Student: The target is a calcineurin-like phosphoesterase domain-containing protein.

Target sequence: MFITSDLHFMHKRIREFAPEYRPWEDMDHMTEALIEAWNKCATTPGVKMWHLGDFCFGTEEDTRKIASRLQGDITYCVGNHDYSKHREVLAEYGEVVYYDEVKYQKLFFVLSHYPMASWNKQGRGSIMLHGHSHGSFPDEAYGKMLDVGWDAHGKILHFDEIISMMSKRDIVTVDHHKIIKGE

Starting minibinder: RRITLEDVEEFKDYLKKNYGMDEEDIEEFASVLKKGIRKGYNYEELYEFIKKNARDWYLAGLLDELAEFVEKK

Predicted complex (target, then binder):
């Protein structure tokens, strides 16, 4: 099982916005490299793949040209740039959801485009996986929270890698009293 | 070719038709862009103005799509 987010296909400026892991000379090289990275994870049709939103910044046609080339058993979580025409196309090539919950290796994962300050089974050590922030969100302040986006890691993550990273994190819950105290 | 206020209005329909953008996001982009055009900003100044003043700063990338849209007219 693999996961990523915020691939931002067809966005002419994303390499300027998030340059660290987008070293390609132009958008066409980026498109091919990202598709290759995806299909190196999705080696068979049964490989479960997750994309946590903001897939393509192009037209309906652009979205179809890219989504038709991605392999695996795909679930797309909706991001703020996945408009109605994008969502219609993505639904032809995978499952489209706004929120998801996954069990893997006896661990519980909550999946959303947006980081959530409180999530299901948080106190039991469940893992919050999100995108949107392009590596800029202070995940560690929320405990077992991880931005899985391309711009946070420079690769598509296997769930085993995520488990290893989260094993180093404490369980943290939101404390409204701390917020009120103004620390 | 200079991007005009009329070009912005035409592009709003293009965004709705080809992206399925909702009206609020289209109006936010168009409003910020029109303010920049009225200030006399050049292309890069328009880009930075949208990036700074739109609630969703990734919408600044739509300026490049608008420029392509205008060029093909």
């Amino acid at each position: 099982m693999f996961i990523t987010s915020d691939l931002h296909f067809m966005h002419k400026r994303i390499r300027e916005f998030a340059p660290e892991y987008r070293p390609w000379e132009d958008m066409d090289h980026m498109t091919e490299a990202l598709i290759e990275a995806w299909n190196k994870c999705a080696t068979t049709p049964g490989v479960k793949m997750w994309h946590l939103g903001d897939f393509c910044f192009g037209t309906e046609e652009d979205t179809r040209k890219i989504a038709s080339r991605l392999q695996g058993d795909i679930t797309y979580c909706v991001g703020n740039h996945d408009y109605s025409k994008h969502r219609e196309v993505l639904a032809e090539y995978g499952e489209v959801v706004y929120y998801d919950e996954v069990k893997y290796q006896k661990l519980f994962f909550v999946l959303s485009h947006y980081p959530m300050a409180s999530w299901n089974k948080q106190g039991r050590g469940s893992i919050m996986l999100h995108g949107h922030s392009h590596g800029s969100f202070p995940d560690e302040a929320y405990g077992k929270m991880l931005d899985v986006g391309w711009d946070a890691h420079g690769k598509i993550l296997h769930f085993d890698e995520i488990i290893s990273m989260m094993s180093k994190r404490d369980i943290v819950t939101v404390d409204h009293h701390k917020i009120i105290k103004g620390e | 070719r200079r991007i005009t206020l009329e070009d912005v209005e035409e592009f709003k329909d293009y965004l709705k038709k080809n992206y399925g953008m909702d009206e609020e996001d289209i109006e936010e982009f168009a409003s910020v862009l029109k303010k920049g055009i009225r200030k006399g900003y050049n292309y890069e100044e328009l880009y930075e103005f949208i990036k700074k003043n739109a609630r969703d700063w990734y919408l600044a990338g739509l300026l490049d799509e608008l420029a392509e849209f205008v060029e093909k007219k």

Tutor: All structures and outcomes here are computed, so better and worse refer to predictions rather than measured affinities.

Student: What does Gly20Leu do? This binder loop glycine hydrogen-bonds through its backbone to target Ser84.

Tutor: It is predicted to impair binding severely, so the starting design remains the reference. No reliable bound arrangement emerges. The loop may need glycine's flexibility or small size, though that is only an inference.

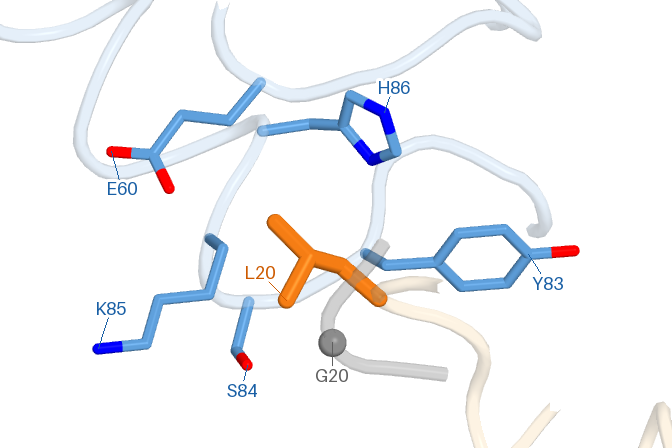
Gly20Leu near target Tyr83, Ser84 and Lys85, with the old residue gray, the new one orange and target residues blue. Dashes in these pictures mark polar contacts in a single prediction; the text follows the consensus of the predictions, so the two can differ.

Student: And Asn18His? In the binder's first helix, Asn18 rests against target Thr59 and shares a backbone hydrogen bond with target Glu60.

Tutor: That is a predicted gain and becomes the reference. Histidine keeps both interactions and adds a hydrogen bond to Glu60, which probably outweighs the contacts lost elsewhere with target Phe17 and His11.

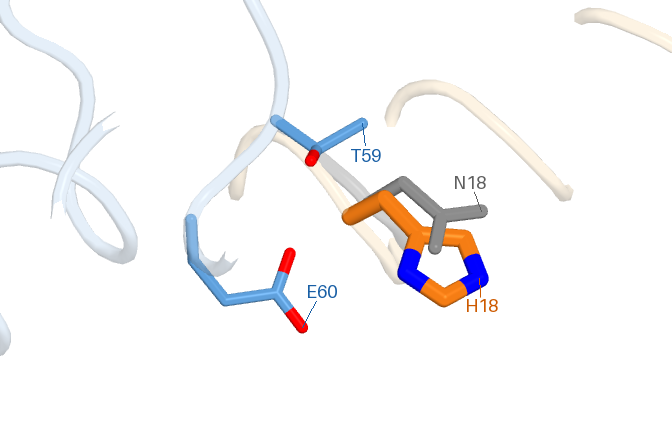
Asn18His with target Thr59 and Glu60.

Student: Gly61, in the binder's fourth helix, has no lasting contact with the target. What about Gly61Val?

Tutor: It is predicted to boost binding and is carried forward. Valine nestles against target His11 and Phe17, and binder Tyr58 now hydrogen-bonds to His11. A small hydrophobic side chain plausibly fills space that glycine leaves empty.

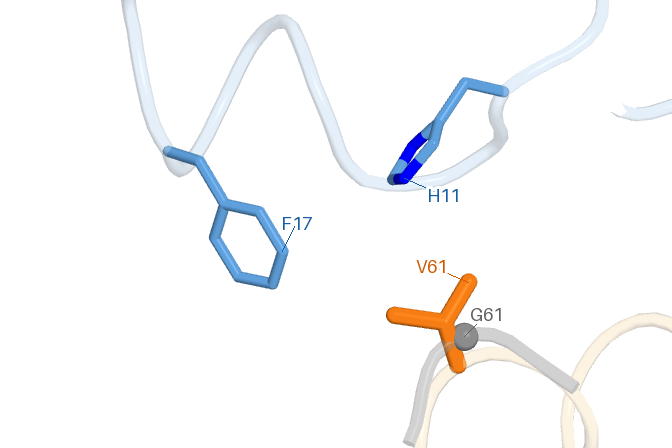
Gly61Val with target His11 and Phe17.

Student: How do Trp57Pro, Tyr58Met and Glu65His fare together in that helix? Trp57 touches target Phe17. Tyr58 hydrogen-bonds to target His11 and lies against it, Phe17, Phe57 and His81. Glu65 forms a salt bridge with target Lys12.

Tutor: The combination is predicted to improve binding, making it the reference. Pro57 still touches Phe17. Met58 contacts target Ile14, Phe17 and His134, while its backbone bonds to His11. His65 trades the salt bridge for hydrogen bonds to the backbone of target Met10 and Phe57. Flexible methionine may fit this surface better, but this mutant alone cannot divide the credit.

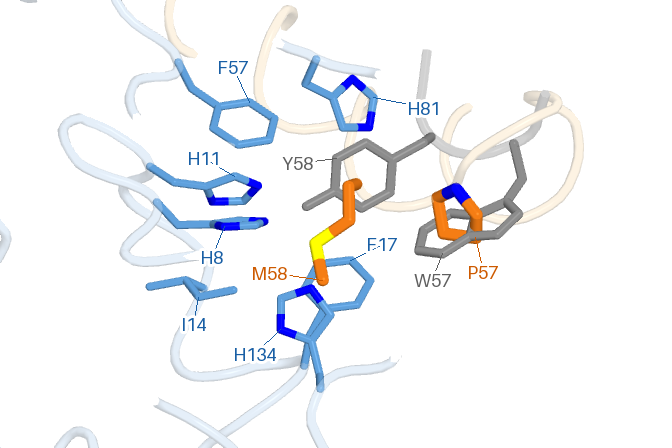
Tyr58Met and Trp57Pro with target His11, Ile14, Phe17 and His134.

Student: What about Glu44Gln, Tyr47Phe and Leu59Met? In the binder's third helix, Glu44 forms a salt bridge with target Arg13, while Tyr47 lies against Arg13 and Glu16 and hydrogen-bonds to the latter. Binder Leu59 contacts target His81.

Tutor: A predicted loss, so the reference stands. Gln44 only grazes Arg13, Phe47 keeps Arg13 but loses Glu16, and Met59 has no persistent contact. Removing the charge, the hydroxyl or the leucine packing could each contribute.

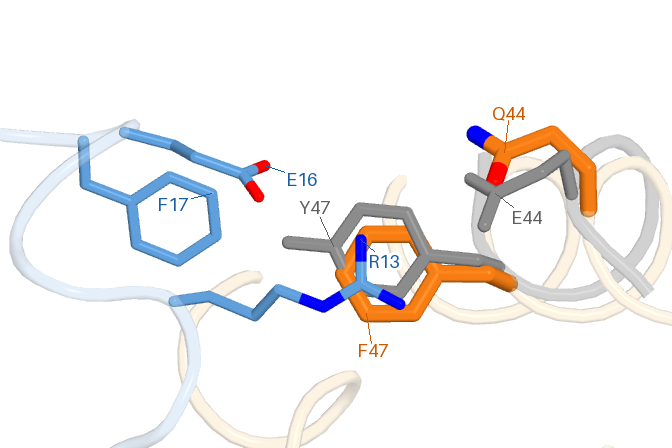
Tyr47Phe and Glu44Gln with target Arg13, Glu16 and Phe17.

Student: Suppose Tyr47Asp alone replaces that ring beside target Arg13 and Glu16?

Tutor: It is predicted to diminish binding sharply and is dropped. Aspartate forms a salt bridge with Arg13, but the ring's packing and the Glu16 hydrogen bond disappear. Binder Lys51 also leaves target Phe17 and sits near the like-charged Arg13. An ion pair seems a poor substitute for what tyrosine supplies.

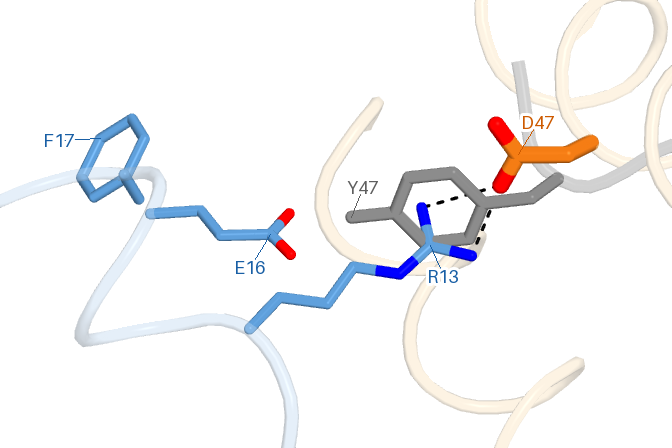
Tyr47Asp with target Arg13, Glu16 and Phe17.

Student: In the binder's first helix, Tyr14 leans on target Thr59. What does Tyr14Arg do?

Tutor: It is predicted to be neutral, and the reference keeps tyrosine. Arginine scarcely reaches Thr59, and a few contacts fade elsewhere, suggesting that this ring's packing contributes little.

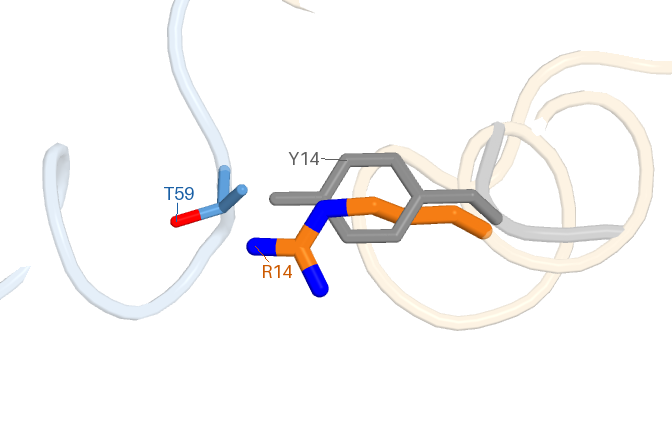
Tyr14Arg with target Thr59.

Student: How about Glu44Asp, Pro57Ala and Asp64Glu? Binder Glu44 and Asp64 both form salt bridges with target Arg13, and Pro57 touches target Phe17.

Tutor: Together they give a large predicted loss and are discarded. Glu64 keeps its salt bridge and lies against target Lys12 and Arg13, but Asp44 and Ala57 make no sustained contact. Those shorter side chains may fail to reach their partners, although none of the mutations is isolated.

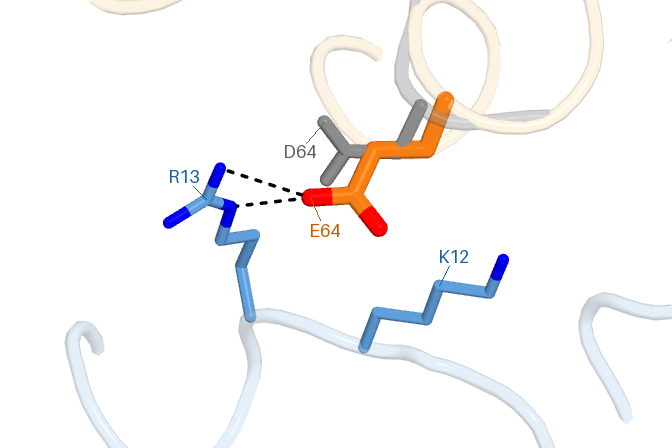
Asp64Glu with target Lys12 and Arg13.

Student: And Lys17Glu, Tyr47Phe and His65Glu? Binder Lys17 only brushes target Glu60 and Lys85. Tyr47 contacts target Arg13 and Glu16, and His65 touches target Phe57 and bonds to its backbone and that of Met10.

Tutor: This mutant is predicted to be strongly deleterious, leaving the reference unchanged. Glu17 remains marginal, Phe47 contacts target Arg13 and Phe17, and Glu65 pairs with target Lys12. The lost hydrogen bonds from positions 47 and 65 are plausible causes, but their effects cannot be separated from the charge reversal at 17.

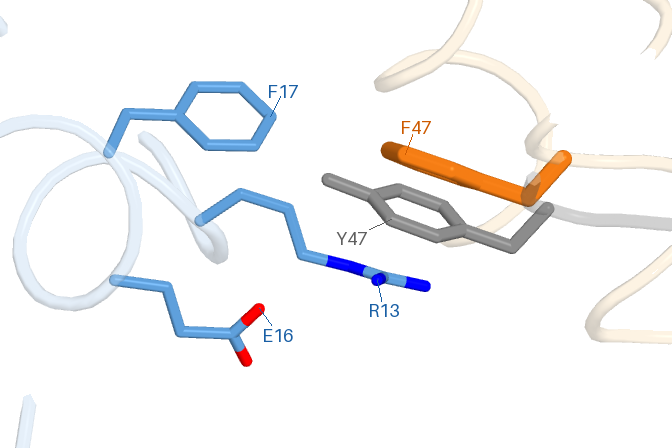
Tyr47Phe with target Arg13, Glu16 and Phe17.

Student: Binder Met58 contacts target Ile14, Phe17 and His134, with a backbone bond to His11. What happens with Met58Leu?

Tutor: It is predicted to impair binding, so methionine stays. Leucine loses those interactions and settles against target His81. Both residues are hydrophobic, so shape probably matters: branched leucine may not reach where the unbranched chain does.

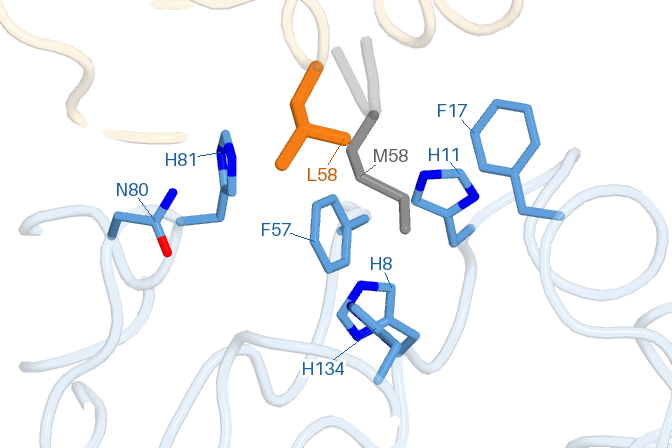
Met58Leu with target His11, Phe17, His81 and His134.

Student: And Met58Tyr, putting the original residue back in place of those same methionine contacts?

Tutor: That is also a predicted loss and is not kept. Tyrosine likewise contacts His81 instead. This isolates one of the earlier combined mutations and supports methionine in this background, perhaps because it bends into a space that suits neither a ring nor a branch.

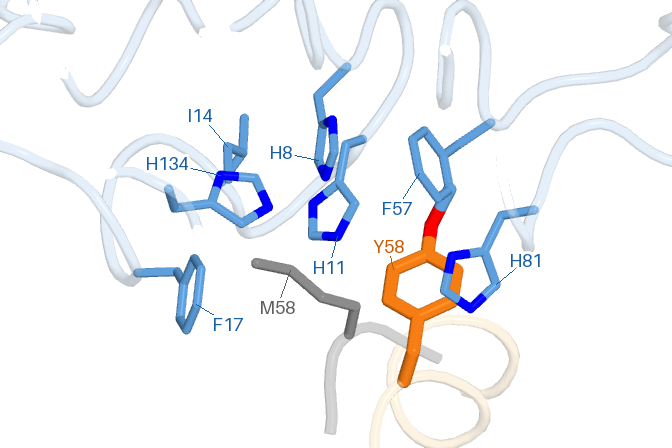
Met58Tyr with target His11, Ile14, Phe17, His81 and His134.

Student: What of Gly20Glu, Glu44Asp and Tyr47Ala? Gly20's backbone bonds to target Ser84, Glu44 pairs with target Arg13, and Tyr47 spans Arg13 and Glu16.

Tutor: They are predicted to diminish binding greatly and are set aside. Glu20 bonds to Ser84 and forms a salt bridge with target Lys85, but approaches the negative target Glu88. Asp44 loses its partner, Ala47 hardly reaches Arg13, and binder His18 loses its backbone bond to target Glu60. The new loop contacts apparently cannot offset the disruption in both regions.

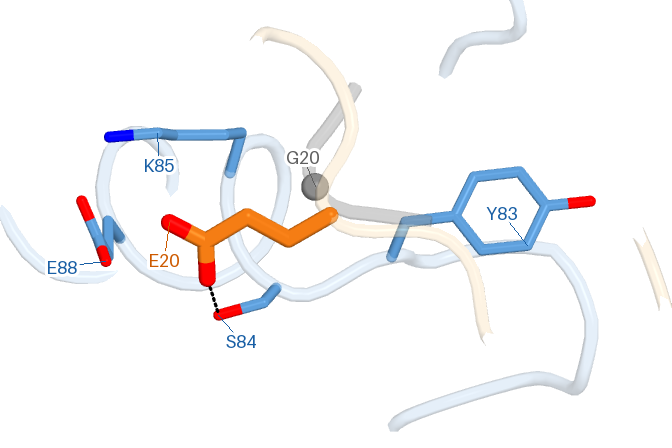
Gly20Glu with target Tyr83, Ser84, Lys85 and Glu88.

Student: How do Tyr14His, Asp22Pro and Glu48Gln do? Tyr14 touches target Thr59, while Asp22 in the binder's loop and Glu48 in its third helix have no regular target contact.

Tutor: The set is predicted to be beneficial and becomes the reference. Pro22 now rests against target Tyr83, His14 only skims Thr59, and Gln48 still makes no stable contact. Proline sits well against aromatic rings and may stiffen the loop, but removing negative charges could also help, so no single mutation gets the credit.

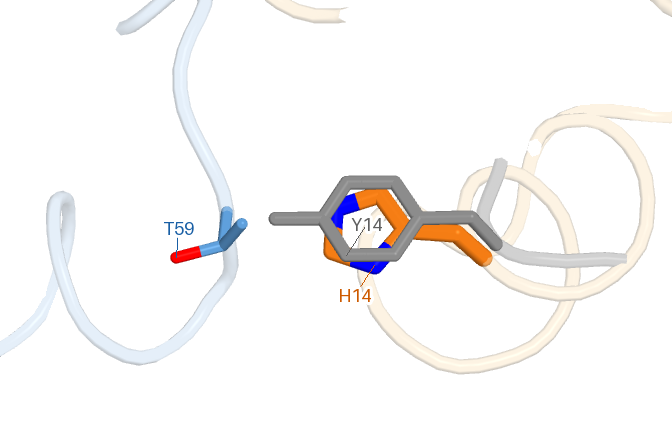
Tyr14His with target Thr59.

Student: What about Tyr19Glu, Gly20Met and Leu59Asn? Binder Tyr19 lies against target Gly58, Thr59, Tyr83 and His86, with a backbone bond to Lys85. Gly20 bonds to target Ser84, and Leu59 contacts target His81.

Tutor: The predicted loss is large, and the reference holds. All the new residues make only glancing contact, and binder His18 loses its hold on target Thr59 and Glu60. Replacing packing side chains with polar ones while enlarging the glycine probably unseats this region, though the individual effects are unknown.

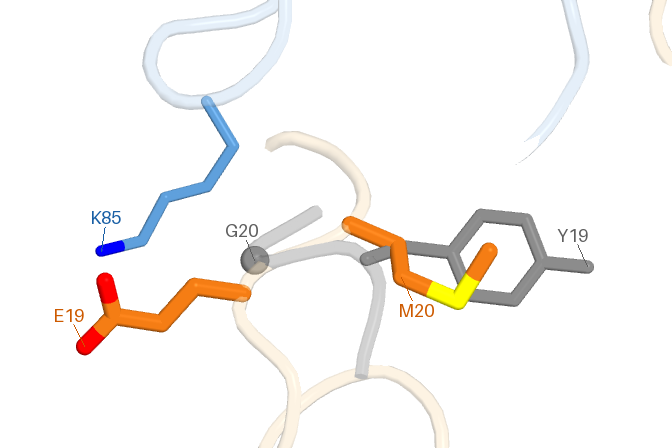
Tyr19Glu and Gly20Met near target Lys85, with the old binder overlaid on the new pose.

Student: And Pro22Gln, Tyr47Lys and Asp64Glu? Pro22 touches target Tyr83, Tyr47 contacts target Arg13 and Glu16, and Asp64 pairs with Arg13.

Tutor: This mutant is predicted to impair binding severely and is rejected. The complex is too uncertain for contacts to explain the result. Lysine might repel Arg13, but that is conjecture.

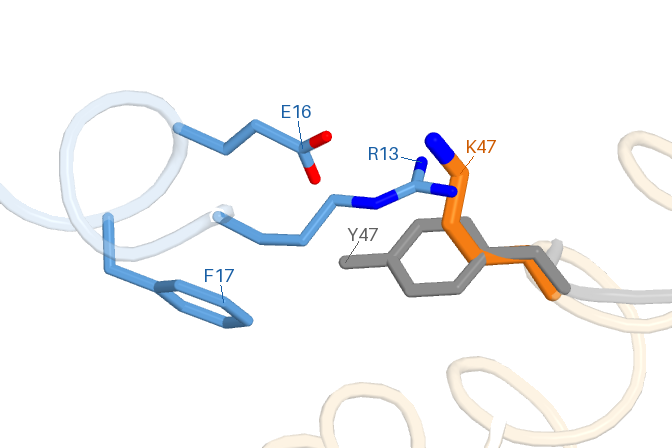
Tyr47Lys with target Arg13, Glu16 and Phe17, the mutant overlaid on the earlier design's pose.

Student: Which design is best overall?

Tutor: The one carrying Tyr14His, Asn18His, Asp22Pro, Glu48Gln, Trp57Pro, Tyr58Met, Gly61Val and Glu65His. It shows a large predicted gain over the start, with a confidently modelled interface.

Final sequence: RRITLEDVEEFKDHLKKHYGMPEEDIEEFASVLKKGIRKGYNYEELYQFIKKNARDPMLAVLLDHLAEFVEKK

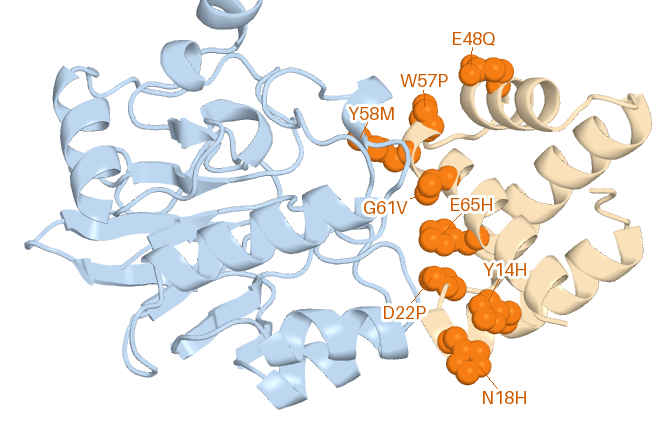
The whole final complex, with the target pale blue, the binder pale orange and side chains that differ from the start as orange spheres.

Student: What does this target want from a binder?

Tutor: The predictions favor a flexible, unbranched methionine at binder position 58, reaching target Ile14, Phe17 and His134, with valine at 61 against target His11. They favor histidine at 18 to hydrogen-bond with target Glu60, glycine at 20 beside target Ser84, and tyrosine at 47 to pack on target Arg13 and bond to Glu16.

Other preferences are less certain because they come from combined mutations. They include binder Tyr19 and Pro22 against target Tyr83, Pro57 against target Phe17, Leu59 against target His81, His65 bonding to the target backbone, and Glu44 and Asp64 pairing with target Arg13. Binder position 14 appears tolerant.

The predictions argue against enlarging Gly20, placing leucine or tyrosine at 58, shortening Glu44 or replacing Tyr47, particularly by trading its ring and hydrogen bond for a salt bridge.